Researcher: The target is a DUF465 domain-containing protein from Mesorhizobium, possibly just one domain of it.

Target sequence: MQMARIRPIDPPPLLVWSELAAIDRLQGQREELIRRIKLLPPRSFRRVELEARLRLVTAQQLELQASIRDRR

Starting minibinder sequence: SIFTFMVIVSILEVIAFILKALKSPNLTPEERERLKALIDKLQEVLDMFDEIEDKPPGEVSEEELERFKKAFAELMRMMRELEKKIEESAAQ

Here is the predicted structure of the unmutated complex.
Amino acid sequence: MQMARIRPIDPPPLLVWSELAAIDRLQGQREELIRRIKLLPPRSFRRVELEARLRLVTAQQLELQASIRDRR
Amino acid sequence: SIFTFMVIVSILEVIAFILKALKSPNLTPEERERLKALIDKLQEVLDMFDEIEDKPPGEVSEEELERFKKAFAELMRMMRELEKKIEESAAQ
Repeated sequence: MQMARIRPIDPPPLLVWSELAAIDRLQGQREELIRRIKLLPPRSFRRVELEARLRLVTAQQLELQASIRDRR
Repeated sequence: SIFTFMVIVSILEVIAFILKALKSPNLTPEERERLKALIDKLQEVLDMFDEIEDKPPGEVSEEELERFKKAFAELMRMMRELEKKIEESAAQ
């Protein structure tokens, strides 16, 4: 089982402002979604929808991390 | 509703494809760019879906529903084309 955590990217001076904003936004979205999902019944359509959204945010985090890595 | 369920199932299929593709070490730069575009399109479609689901049934205009159907169809087209391209590359 893998913890869905984004590692910090070395060093900040190599990041552009749009990447810094995207990192912060995605982290906040992820934390909010996890909190909301915990409050919902396991089989509600709303929880399934939020879980789908959380997976989308996870995909966005992985893509951003890969893009930053490939820019080096 | 049946419509909501079918849309969510399709969206989950696109997400599963994206996550699998992101784990692949062998994507070409073009495939990676298309994958990024697919992720962006999925965000657009989910946002449109949320707006539609937030409205009472009679308040979704035909124009709004048509825009969603077009975006959803484009999302599925983009996924299928990228899937085919990746499969062709893997078959080399």

Modeller: Everything said here about structures and binding comes from computational prediction, not from measurement.

Researcher: How does the binder mutant S1Q bind compared with the starting design, our first reference?

Modeller: It is predicted to bind more tightly. S1, at the binder's N-terminus, only grazes target F45, and Q1 has no lasting contact, so local contacts don't explain the gain. The pose shifts, though. On the binder's first helix, I8 gains packing on target F45, and I15 trades target R55 for R53 and L56. Binder L12 and L19 lose target A52 and A59, respectively. The benefit may lie in that reseating. S1Q becomes the reference.

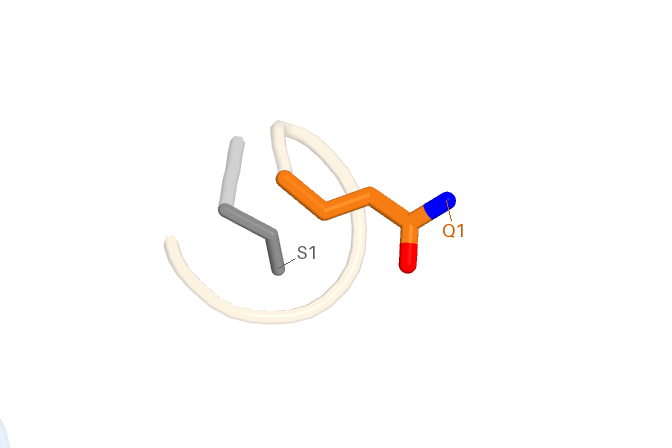
S1Q, with the old binder laid onto the new pose, the old side chain gray and the new one orange; target residues, blue in close-ups, are too distant to appear. Throughout, dashed lines are the polar contacts of just the one model drawn; some don't hold up in repeat predictions, and the text doesn't count them.

Researcher: Does E51A bind more tightly or more loosely than the reference?

Modeller: Neither; it is predicted to bind about as well. Position 51 is on the binder's second helix, and neither glutamate nor alanine keeps in touch with the target, so removing the charge presumably costs little. The reference stays.

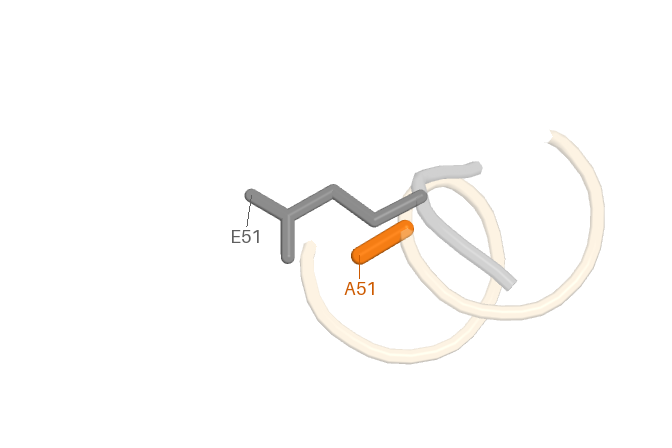
E51A, with no target residue near enough to be drawn.

Researcher: Judge F49E: does binding drop?

Modeller: No, predicted binding climbs. Binder F49, on the second helix, packs against target R46, whereas glutamate forms a salt bridge with it. The new acid also lies near the target's own E49, but pairing with the arginine apparently outweighs that repulsion. F49E is carried forward.

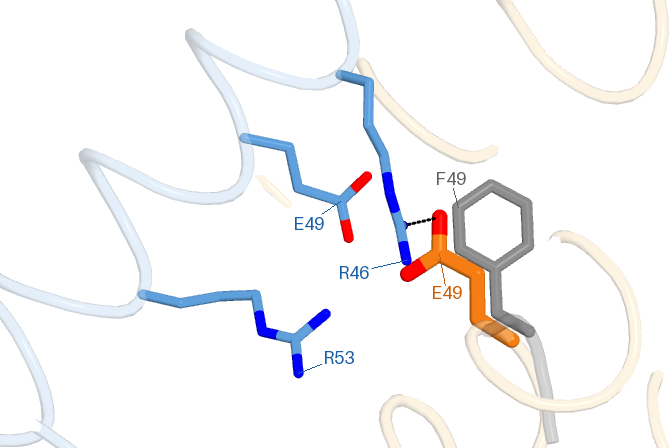
F49E beside target R46, E49 and R53.

Researcher: Tell me if K36R compromises binding.

Modeller: No, binding is intact in the model. In this pose, neither lysine nor arginine at this second-helix position holds a contact with the target, and the swap preserves the positive charge. The reference keeps K36.

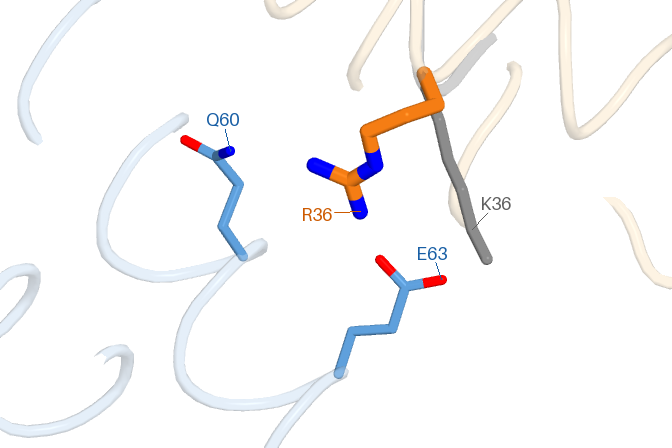
K36R with target Q60 and E63.

Researcher: What's the binding outcome of L46I?

Modeller: A predicted reduction. Both side chains pack on target R53 from the second helix, and the mutant even adds a salt bridge between binder E53 and target R46, so the contacts don't account for the loss. Isoleucine branches closer to the backbone, which may suit this helical site less well. The swap is dropped.

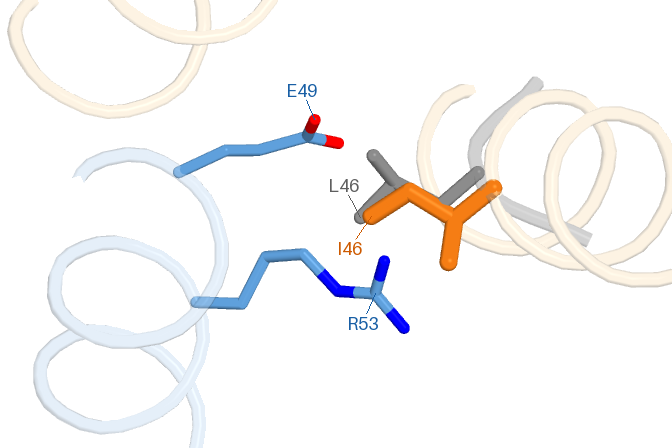
L46I beside target E49 and R53.

Researcher: With E49Y in the binder, is binding tightened or loosened?

Modeller: Greatly loosened, by the look of the prediction. The glutamate's salt bridge to target R46 disappears, and tyrosine only brushes target R46, E49 and R53. Relief from the neighbouring negative charge seems poor compensation. Taken with the original phenylalanine, this suggests the site prefers an acid to an aromatic ring. Binder E49 stays.

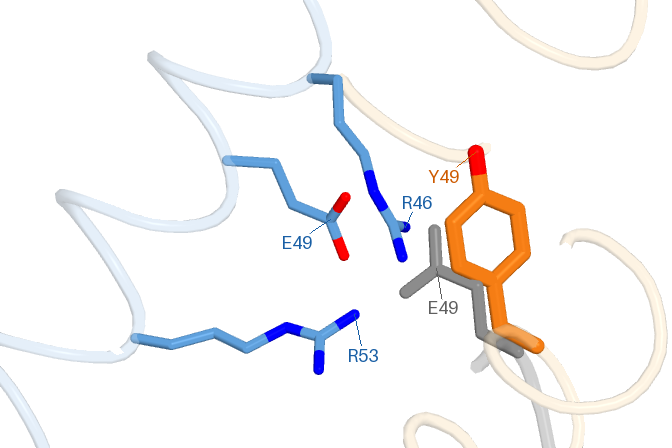
Binder E49Y with target R46, E49 and R53.

Researcher: Describe how D50R binds compared with the reference.

Modeller: It is predicted to bind far more weakly. Binder D50, on the second helix, forms salt bridges with target R36, R46 and R53. With arginine there, the binder no longer settles into a reliable pose. Putting a positive charge into that arginine cluster probably turns attraction into repulsion. D50 is kept.

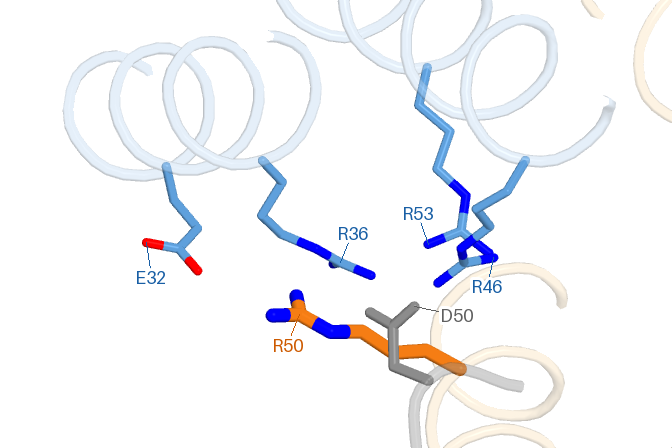
D50R with target E32, R36, R46 and R53.

Researcher: Is I15Q a tighter or a looser binder than the reference?

Modeller: Much looser, according to the model. Binder I15 rests against target A52, R53 and L56, while glutamine retains only A52. Further along the first helix, binder I8 loses target F45 and binder I11 loses target E49. A polar amide is likely a poor match for this largely nonpolar patch, and the disturbance seems to spread. The reference is unchanged.

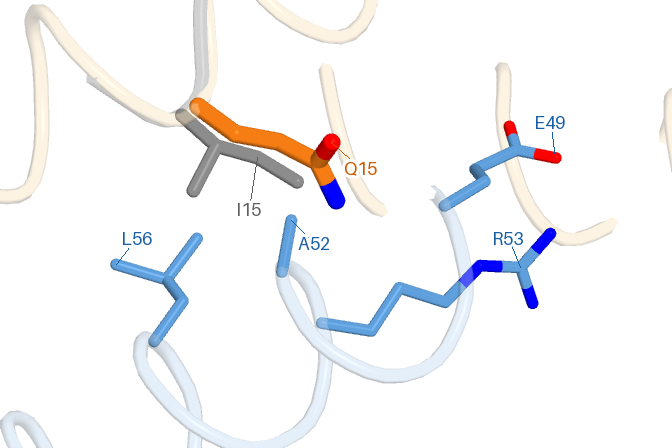
I15Q with target E49, A52, R53 and L56.

Researcher: And with I15V, does binding drop?

Modeller: Yes, predicted binding drops, though less than with glutamine. Valine is still hydrophobic but one carbon shorter, and it packs on target A52 without reaching R53 or L56. The position appears to need reach as well as nonpolar character. I15 stays.

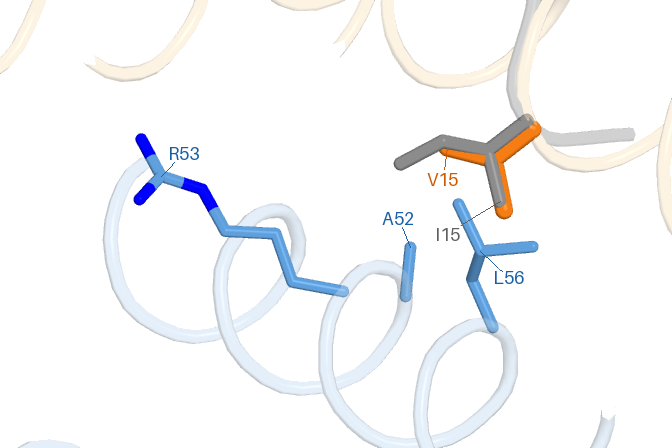
I15V with target A52, R53 and L56.

Researcher: Does F5L compromise binding?

Modeller: No, predicted binding is about the same. Near the start of the binder's first helix, leucine packs on target F45 as phenylalanine does. A hydrophobic side chain may be enough here, with no need for a ring. The reference keeps F5.

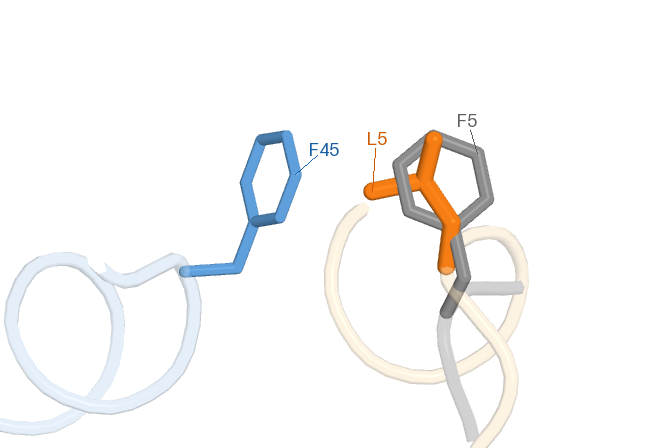
F5L beside target F45.

Researcher: What comes of I39F?

Modeller: A large reduction in predicted binding. Binder I39, on the second helix, only skims target Q60, while phenylalanine packs against both L56 and Q60. The added contact doesn't explain the loss, though the bulky ring might crowd the edge of the interface or disturb the binder's own packing. I39 is retained.

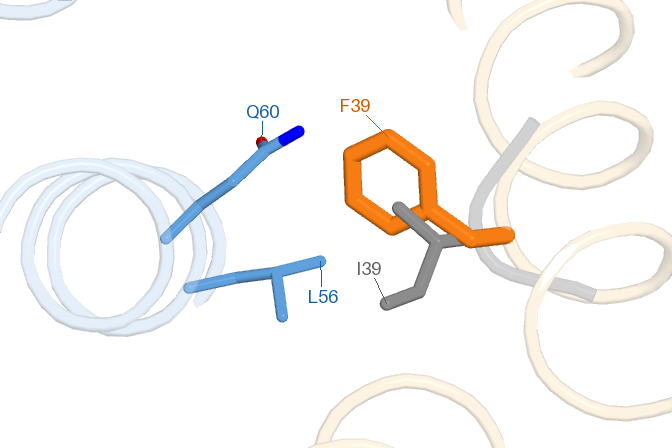
I39F with target L56 and Q60.

Researcher: With F5M+I11T, is binding tightened or loosened?

Modeller: Loosened, by the look of the model. Methionine at binder position 5 still packs on target F45. Binder I11 lies against target E49, but the smaller, more polar threonine hardly reaches it. That lost packing is a plausible cause, although the swaps come together and neither can be blamed alone. Both are dropped.

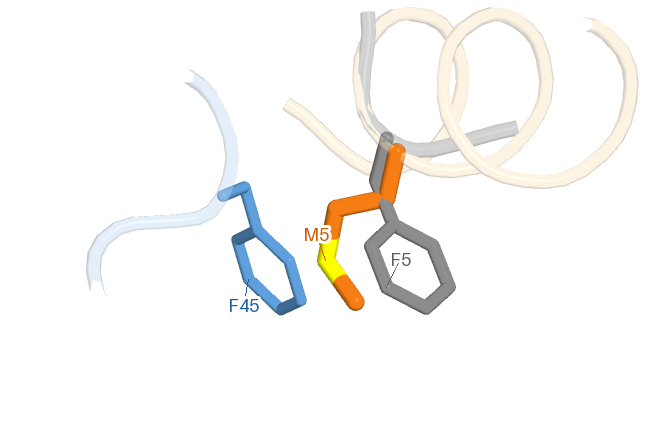
The F5M swap beside target F45.

Researcher: How does L22M+L46E compare with the reference?

Modeller: It is predicted to bind more tightly. Binder L22, on the first helix, only grazes target L56, A59 and E63, whereas the longer, flexible methionine packs on A59 and Q60. At binder position 46, glutamate preserves leucine's packing on target R53 and adds a salt bridge to it. Either change could help, and the credit can't be divided. Both enter the reference.

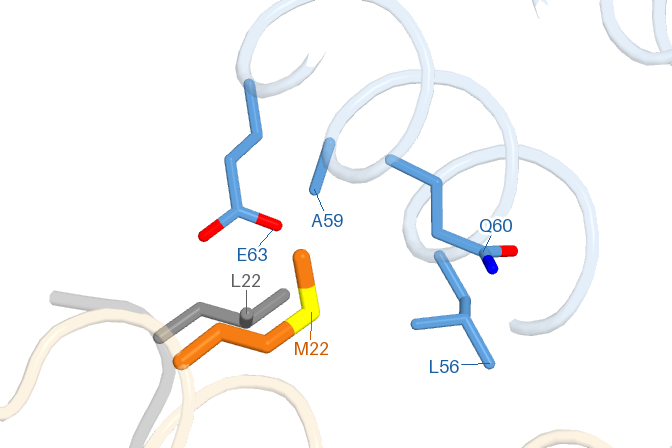
The L22M swap with target L56, A59, Q60 and E63.

Researcher: Does L12Y+I15V bind more tightly or more loosely than that new reference?

Modeller: Far more loosely, the model predicts. Binder L12 packs on target V48, and tyrosine extends that to A52. Valine at binder position 15 again keeps target A52 but loses R53 and L56. I15V alone does less harm on the earlier reference, so the bulky tyrosine may add to the damage, but it isn't seen on its own. Neither swap is kept.

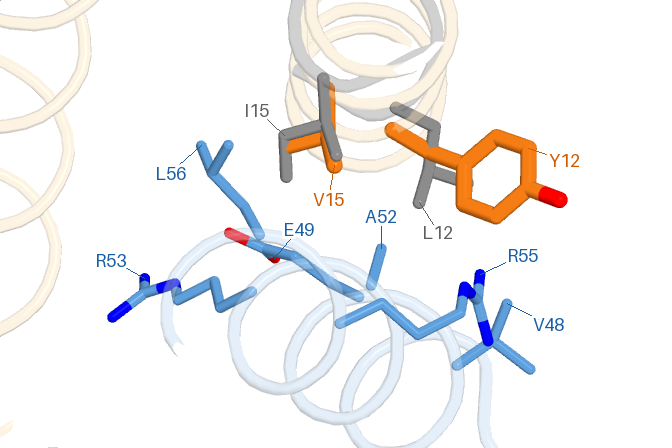
L12Y+I15V with target V48, E49, A52, R53, R55 and L56.

Researcher: Judge E46K: does binding drop?

Modeller: Yes, predicted binding drops steeply. Binder E46 both packs on target R53 and pairs with its charge, and the lysine mutant has no dependable pose. As with D50R, a positive side chain facing the target's arginines is probably repelled. This argues against a base here, without showing how much glutamate gains over leucine. E46 stays.

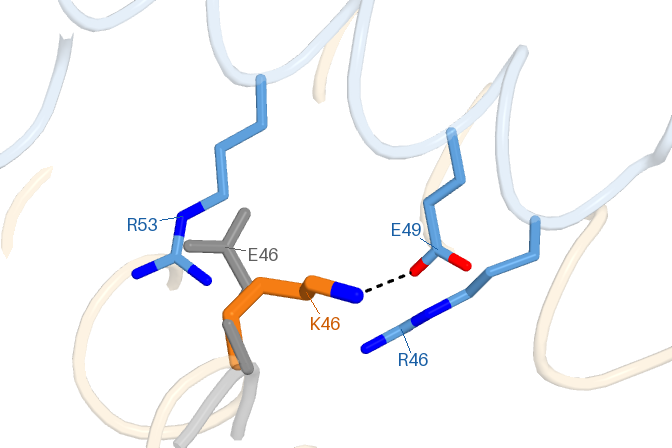
E46K with target R46, E49 and R53.

Researcher: Tell me if E49P in the binder compromises binding.

Modeller: Yes, predicted binding is severely compromised. In the current reference, binder E49 forms salt bridges with target R46 and R53, while proline makes no lasting contact. Binder L12 now packs on target E49, and binder E46 comes unfavorably close to that same acid. Proline also lacks the backbone NH that a helix uses for hydrogen bonding, so distortion may compound the lost charge. The reference stands.

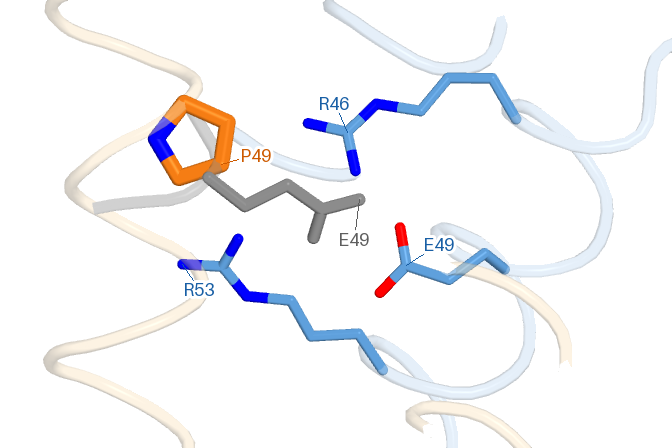
Binder E49P with target R46, E49 and R53.

Researcher: What's the outcome of binder E49Y on the current reference?

Modeller: A large predicted reduction, as before. This time tyrosine packs on target R46, much as the starting phenylalanine does, but the salt bridges to R46 and R53 are gone. Packing on an arginine apparently can't replace pairing with its charge. The glutamate is kept.

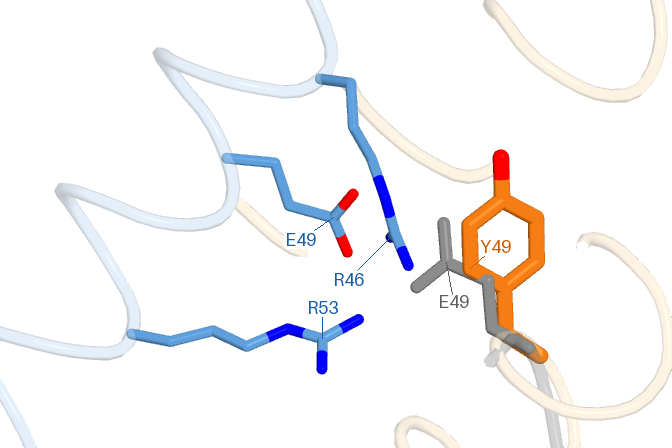
Binder E49Y on the updated reference, with target R46, E49 and R53.

Researcher: Which design is best overall?

Modeller: The one carrying S1Q+L22M+L46E+F49E. It is predicted to bind far better than the start, and its interface is modelled with confidence.

Final sequence: QIFTFMVIVSILEVIAFILKAMKSPNLTPEERERLKALIDKLQEVEDMEDEIEDKPPGEVSEEELERFKKAFAELMRMMRELEKKIEESAAQ

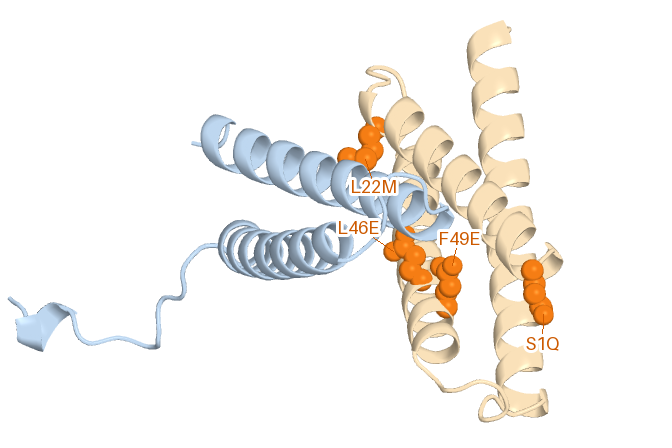
The whole final complex, with the target pale blue, the binder pale orange and the side chains that differ from the start as orange spheres.

Researcher: So what does this target want from a binder?

Modeller: The predictions favor a hydrophobic stripe beside an acidic patch. The stripe runs along the binder's first helix, where F5, I8, I11, L12, I15, I18, L19 and M22 cover the target's helical surface from F45 to Q60. Binder position 15 favors a nonpolar side chain with isoleucine's reach, spanning target A52, R53 and L56. Position 5 accepts phenylalanine or leucine. The evidence for I11, L12 and M22 is less direct, since their swaps come paired with others.

On the binder's second helix, the predictions favor acids at 46, 49 and 50, facing the target's cluster of R36, R46 and R53, even with target E49 close by. Binder E53 also packs on target R46.

On the binder, they argue against positive charges at 46 or 50, isoleucine at 46, an aromatic ring or proline at 49, a shorter or polar residue at 15, and phenylalanine at 39, where more contact comes with weaker predicted binding.